The target is a DUF2202 domain-containing protein from Microthrix.

Target sequence: MDAHEPSGTLTDREIEDLLMALDDEYKARATYRQVLADFGEVRPFSNIVEAEQRHIDALLVLFERYGIEVPDDPWPGQAPRFSSIEDACQAGVQDEIDNAALYDRLLAGTEREDLLATYRNLQRASQENHLPAFERHAQPGEKGGGGRGGQGPGGEGPEGQGRGGQRRRRRSGEQGRP

Starting minibinder sequence: QAAAENESAESLVARILKLIANFPPKIQRNRYRILRAMLRRYERSGGDDGEKLRRELRWFIRYLERRLENQRRRQ

Folding the sequences together gives this model.
């Protein structure tokens, strides 16, 4: 972009980056909707699909703000399908890793605060919320080793039912980690 | 990427076109749009920074390869 552009006009790089982000979010939504259609309302997909809708909405605000034509969602009927929930969660892990890596590029491609804020939020959701959720459901329980009193509560991704809340509180509290 | 770091922009574009063609037609449209935007940026710079263009094209090849692998996991 050159100095002749109004301050509210995105560069070609910023526009292409937004298109890539939206396409990834469209794919995620379509994939998770397909999983829910194939397997029923199962965690973590039931929760994460709602987050993907919010991510799409956040990106669409930027498309409208900057006057960028919004492409149709091409993914319904084209998204990956899976033979098991475990396979879907393993794919979810890889997809969230790829999504977070895309946002690294996008963060380097702009100095606009509204784009940066949106990209940071979406990347954080992938890295800190979605990826761990898929990891827990893609593998045996998360109880850790023995020694935790009978039942390794908390471990198993399939709700050990005694202590999942404890792990949730720890994650929510962030513990002040940077 | 397997190609040498000195691979020409022309050769990189040819690889990108082959990769895009492997996606379903509905998915291809946005990817061609992105490629055209990269090339337009380079042309607007007067063609002066070919190494920057090649870095962007190599990045886009990796982007396409990752997404193509994920697409091929369909059951």
């Amino acid at each position: 972009m050159d100095a002749h552009e109004p301050s509210g006009t995105l560069t070609d790089r910023e526009i292409e980056d937004l298109l890539m982000a939206l396409d990834d979010e469209y794919k995620a939504r379509a994939t998770y909707r397909q999983v829910l259609a194939d397997f029923g309302e199962v965690r973590p997909f039931s929760n994460i699909v709602e987050a993907e809708q919010r991510h799409i909405d956040a990106l669409l605000v930027l498309f409208e703000r900057y006057g960028i034509e919004v492409p149709d969602d091409p993914w319904p009927g084209q998204a990956p399908r899976f033979s098991s929930i475990e396979d879907a969660c393993q794919a979810g892990v890889q997809d969230e890793i790829d999504n977070a890596a895309l946002y690294d590029r996008l963060l380097a491609g702009t100095e606009r605060e509204d784009l940066l804020a949106t990209y940071r939020n979406l990347q954080r959701a992938s890295q800190e919320n979605h990826l761990p959720a898929f990891e827990r459901h893609a593998q045996p329980g998360e109880k850790g080793g023995g020694g935790r009193g009978g039942q390794g509560p908390g471990g198993e991704g399939p709700e050990g039912q005694g202590r999942g809340g404890q792990r949730r509180r720890r994650r929510s509290g962030e513990q002040g980690r940077p | 990427q397997a190609a040498a770091e000195n691979e020409s922009a022309e050769s990189l574009v040819a690889r990108i076109l082959k990769l895009i063609a492997n996606f379903p037609p509905k998915i291809q449209r946005n990817r061609y749009r992105i490629l055209r935007a990269m090339l337009r940026r380079y042309e607007r710079s007067g063609g002066d920074d070919g190494e920057k263009l090649r870095r962007e094209l190599r990045w886009f090849i990796r982007y396409l390869e990752r997404r193509l692998e994920n697409q091929r996991r369909r059951q």

All structures and binding outcomes described here were computed rather than measured.

## Round 1

R44A, Y63R and R66K in the binder were expected to weaken binding greatly. In the starting design, R44 and R66 formed salt bridges with target D12 and D98, while Y63 lay against target M20 and L102. The variant could not be placed reliably, perhaps partly because a charged arginine suited that hydrophobic patch poorly.

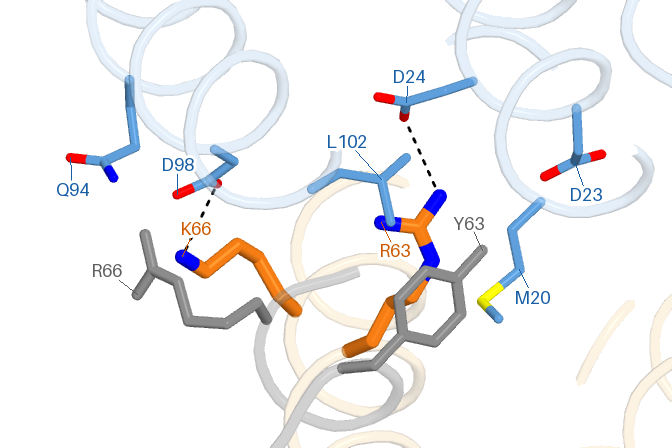
Y63R and R66K near target M20, D98 and L102, with old side chains gray, new ones orange and target residues blue. In every panel, a dashed line is a polar contact in that particular model; the description keeps to bonds found in a majority of the models.

## Round 2

Once I27Y, R40N and R74Q were made, the predicted interaction was severely undermined. I27 had rested on target P74 and W75, and R74 on target P80, while R40 had no lasting partner. Tyrosine may have been too bulky, but no dependable complex emerged to show this.

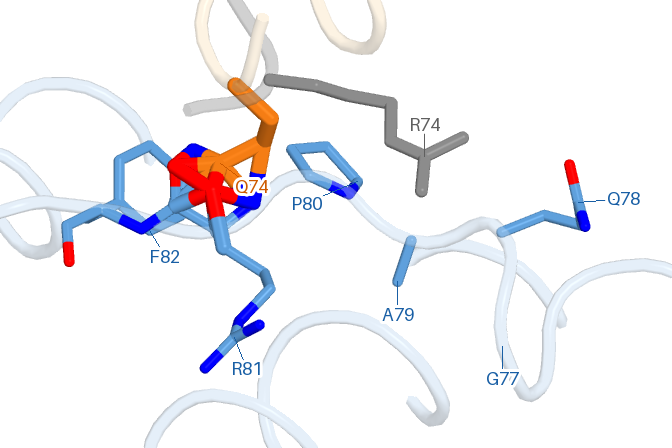
R74Q near target Q78, P80 and R81.

## Round 3

Introduced into the binder, R44Q, N70R and Q71H left predicted affinity about level. Q44 gave up the salt bridge to target D12. R70 replaced hydrogen bonds to target D95 and D98 with salt bridges, and H71 settled against target W75 and Q78. Gains and losses may have cancelled, and the starting design was kept.

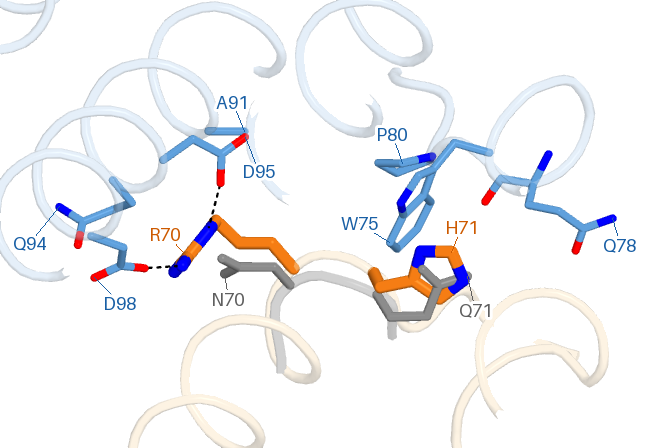
N70R and Q71H near target W75, Q78, D95 and D98.

## Round 4

With R31W, I34A and R73K, binding was expected to fall far below that of the starting design. R73 had only grazed the target, but R31 had paired with target D23, and I34 had covered target E16 and M20. Losing both charge and hydrophobic bulk plausibly explained why no convincing pose was found.

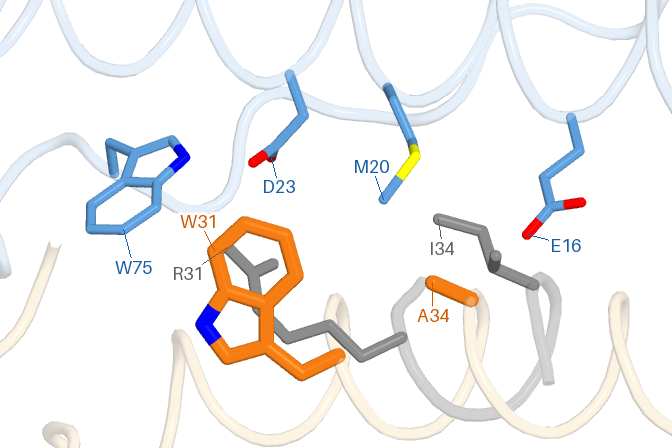
I34A and R31W near target E16, M20 and D23.

## Round 5

For Y63S, R74T and Q75L, predicted affinity was much lower, and the binder's placement was uncertain. Q75 had been marginal, while R74 had met target P80. Serine was probably too small to cover target M20 and L102 as Y63 had.

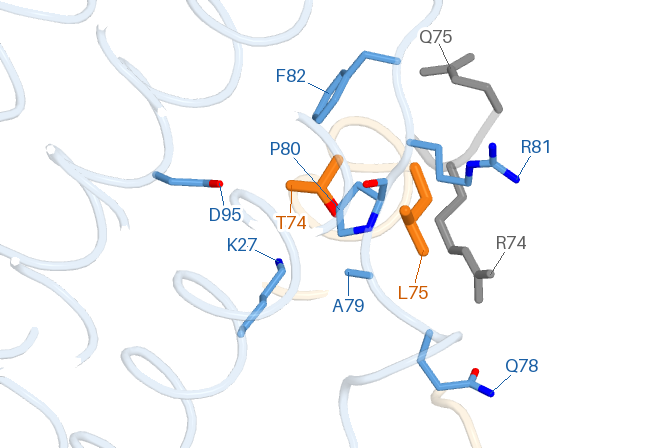
R74T and Q75L overlaid near target P80, R81 and F82.

## Round 6

Set against the starting design, the I27V, R31Q and R74N variant was inferior in predicted binding. V27 still met target P74 and W75, and N74 added a hydrogen bond to the backbone of target R81. Q31 lost the salt bridge to target D23, the likeliest cost, although binder R67 picked up that partner.

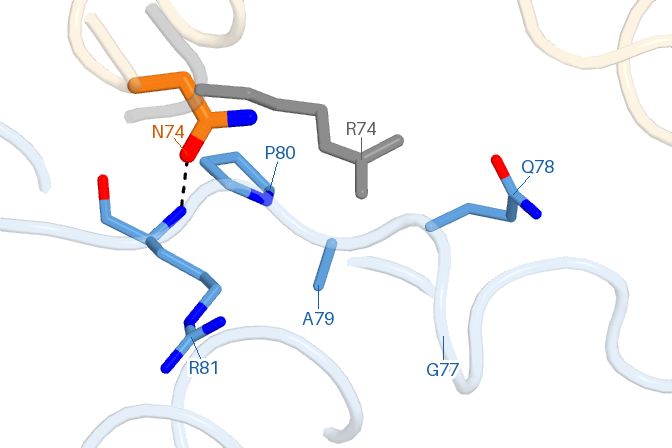
R74N near target P80 and R81.

## Round 7

R33L, E56Q and N70D were expected to weaken binding. L33 largely let go of target L19, and Q56 traded salt bridges with target R13 and R105 for a hydrogen bond to R105. D70 paired with target K27 but brought negative charge close to target D95 and D98, probably a poor exchange.

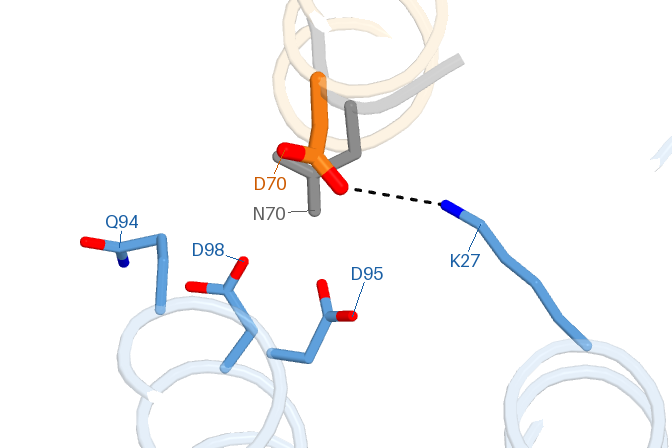
N70D near target K27, D95 and D98.

## Round 8

Once R31Y, M38V and Y63M were made, the modelled interaction was badly undermined, leaving no trustworthy pose. M38 had made only glancing contact. Y31 could not form a salt bridge with target D23, and flexible methionine may have replaced Y63's flat ring poorly.

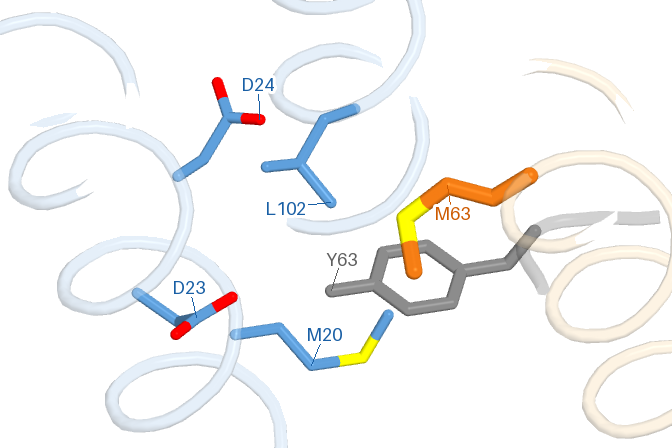
Y63M near target M20, D24 and L102.

## Round 9

Introducing I27V, Y63L and R67N sharply compromised predicted affinity. The swaps shortened the side chain facing target P74 and W75, removed the ring over target M20 and L102, and took away the charge paired with target D24. The complex was too uncertain to apportion blame.

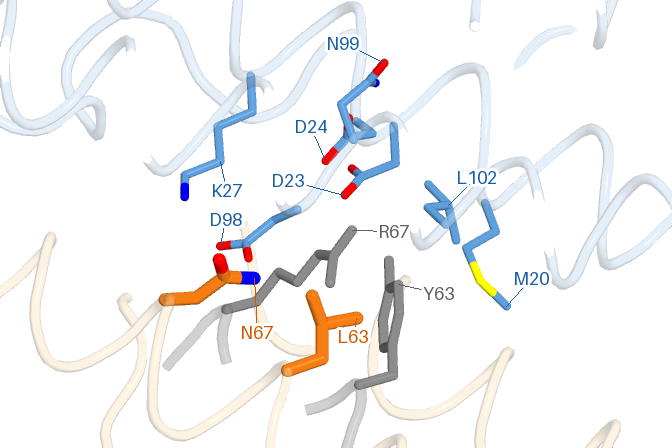
R67N and Y63L near target M20, D24 and L102.

## Round 10

With I27R, W59G and Q71Y, binding was expected to decrease greatly. Glycine left no side chain where W59 had covered target M20, L102 and R105. R27 lost target P74 and W75, and Y71, replacing a peripheral glutamine, found no steady partner. The binder adopted a different pose, suggesting that its hydrophobic anchors had helped position it.

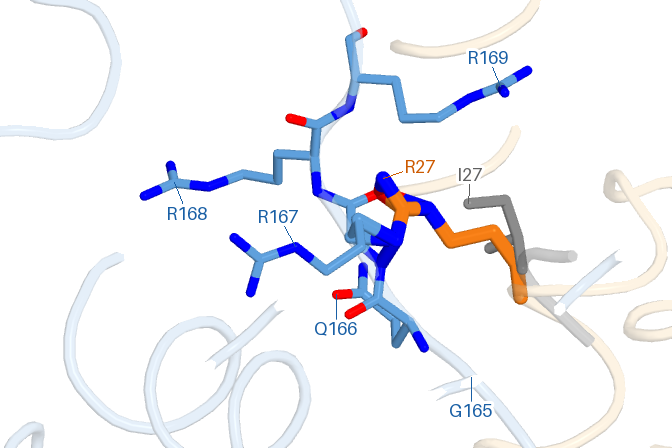
I27R overlaid near target Q166, R167 and R168.

## Round 11

For R44L, E56I and Q71Y, computed affinity was far lower, with no reliable placement. Hydrophobic residues could not reproduce the salt bridges from R44 to target D12 or from E56 to target R13 and R105. Since round 3 had tolerated losing R44, position 56 seemed the stronger suspect, though Y71 could have contributed.

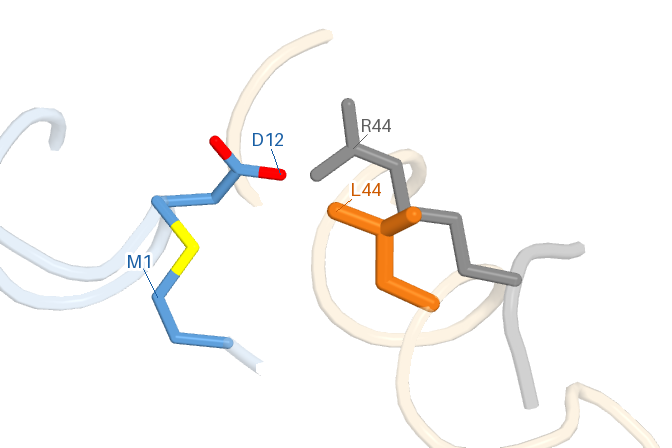
R44L overlaid near target M1 and D12.

## Round 12

Set against the starting design, the K26P, A37L and E56D variant was far superior in predicted binding. K26 had only brushed target P74, whereas P26 leaned on target Q78. L37 reached target I15 and E16, where alanine had made no steady contact, plausibly filling a gap. The shorter D56 kept its salt bridge with target R105 but lost target R13. All three swaps were carried forward in the new best design so far.

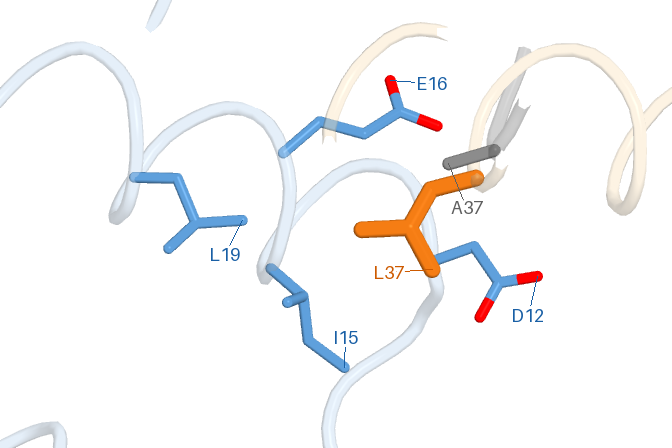
A37L near target I15, E16 and L19.

## Round 13

I27V, R41L and R66K were expected to weaken binding greatly, and no credible complex formed. I27 had met target P74, W75 and Q78. Leucine could not replace R41's salt bridge with target E16, while lysine, though still positive, may have paired with target D98 less well than arginine.

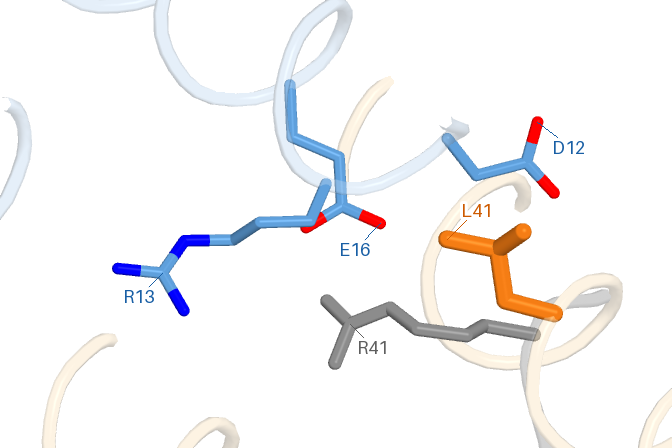
R41L overlaid near target D12, R13 and E16.

## Round 14

Once R33E, L37A and R66L were made, the predicted interaction was heavily undermined. E33 lost both the contact with target L19 and the hydrogen bond to the backbone of target E69, perhaps repelled by this acidic surface. A37 no longer reached target I15, and L66 gave up the salt bridge to target D98.

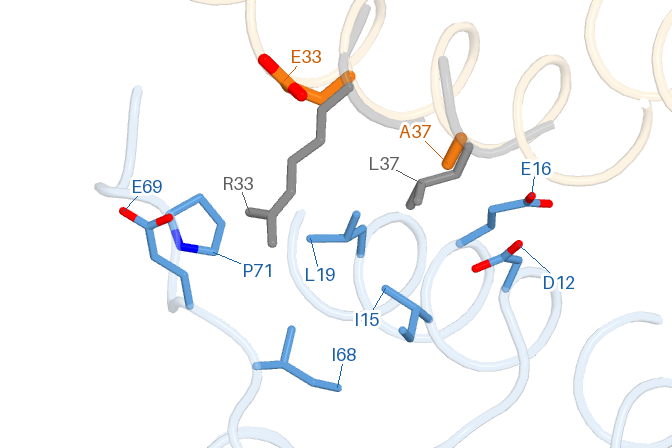
L37A and R33E near target I15, E16, L19 and E69.

## Round 15

Introduced together, R31Q, R44L and R74N compromised predicted affinity. Q31 kept a hydrogen bond to target D23 in place of its salt bridge, and L44 lost target D12. Position 74 shifted from target F82 and A91 to P80 and F82. Removing positive charge opposite the aspartates was a plausible cost, even though binder R67 again paired with target D23.

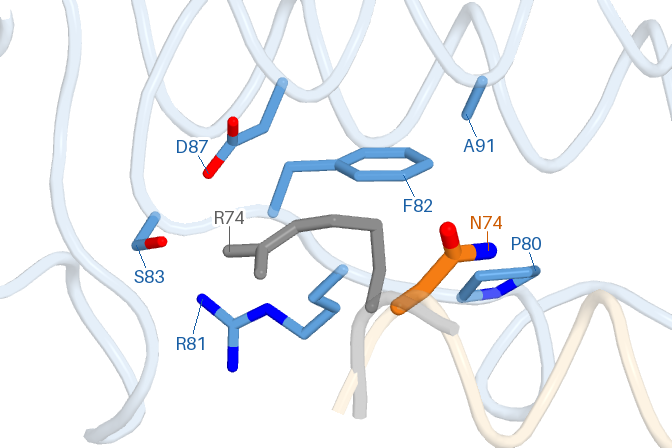
R74N near target P80, F82 and A91.

## Round 16

With P26A, L37I and D56E, binding was expected to stay level with the best design so far, which was retained. A26 still met target Q78, and I37 touched target D12 and E16 instead of I15 and E16. E56 regained target R13 but approached the like charge of target E16. Since neither proline nor aspartate appeared essential, bulk at position 37 became the likeliest source of the round 12 gain.

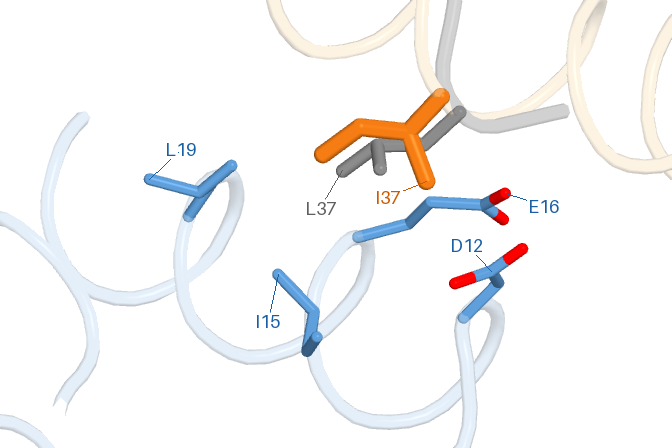
L37I near target D12, I15 and E16.

## Round 17

For I27V, W59F and R74N, predicted affinity was higher. V27 still met target P74, W75 and Q78, and F59 covered target M20, L102 and R105 as tryptophan had. N74 left target F82 and A91 and only skimmed P80 and R81. Elsewhere, binder P24, N30 and R41 gained contact with target Q78, P71 and D12, respectively. Smaller side chains may have let the binder seat better, though no single swap could be credited. All three joined the best design so far.

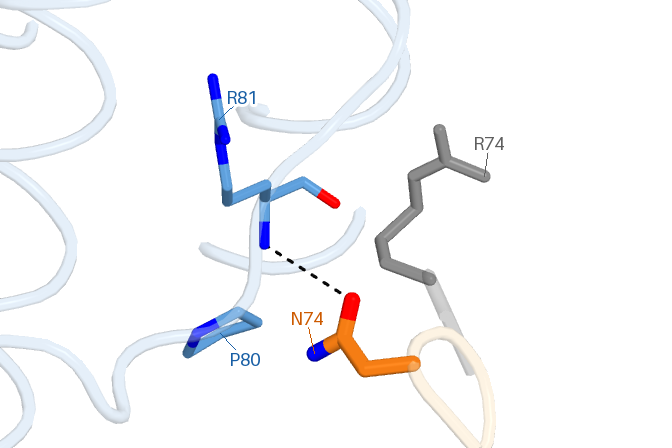
R74N overlaid near target P80 and R81.

## Round 18

Set against the best design so far, the F59I, R67L and E69Q variant was inferior in predicted binding. I59 kept target R105 but lost M20 and L102, suggesting that an aromatic ring spanned this patch better. L67 exchanged a salt bridge with target D24 for contact with target K27. Binder position 69 had no steady partner before or after.

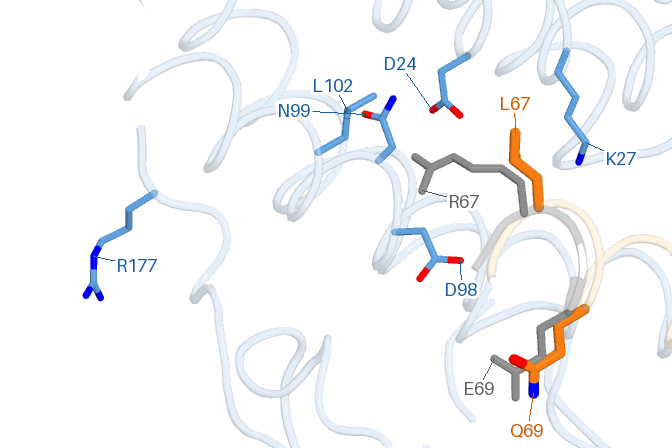
R67L and E69Q near target D24, K27 and D98.

## What the predictions favored

The best design overall came from round 17 and carried K26P, I27V, A37L, E56D, W59F and R74N. It had a confidently modelled interface and was predicted to bind far better than the starting design.

Final sequence: QAAAENESAESLVARILKLIANFPPPVQRNRYRILRLMLRRYERSGGDDGEKLRRDLRFFIRYLERRLENQRRNQ

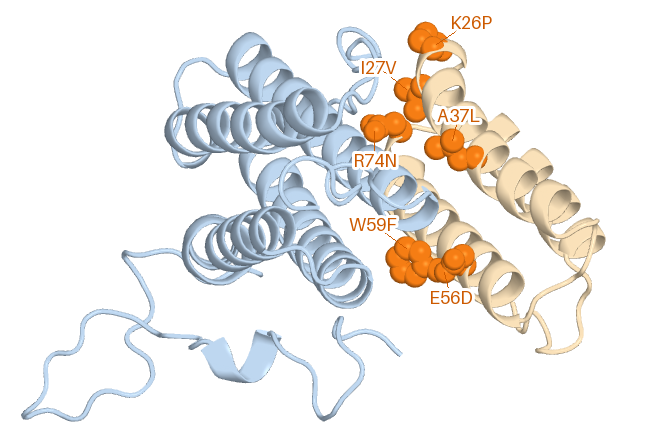
The final complex, with the target pale blue, the binder pale orange and side chains that differ from the start as orange spheres.

The binder's second and third helices carried the interface. Because swaps always came in groups, the preferences at individual positions remained inferences.

The predictions favored aromatic rings at binder positions 59 and 63, over target M20 and L102. Tryptophan or phenylalanine served at 59, while every variant lacking Y63 fared far worse. In the final model, that tyrosine also hydrogen-bonded to target D24 and the backbone of target M20. Branched hydrophobic side chains suited the neighboring surfaces: isoleucine or valine at 27 against target P74 and W75, isoleucine at 34 against target L19 and M20, and leucine or isoleucine at 37 beside target E16.

Around these contacts, the models favored arginines facing the target's acids: R31 with D23, R41 with E16, R66 with D98 and R67 with D24. Binder R33 reached target L19 and the backbone of target E69, while R44's pairing with target D12 appeared more negotiable. Position 56 preferred an acid, either aspartate or glutamate, opposite target R105.

The changes to avoid, as far as the predictions showed, were removing the aromatic rings, shrinking 34 or 37 to alanine, putting tyrosine or arginine at 27, neutralizing the main salt bridges, and placing acids at 33 or 70, where the target was already negative.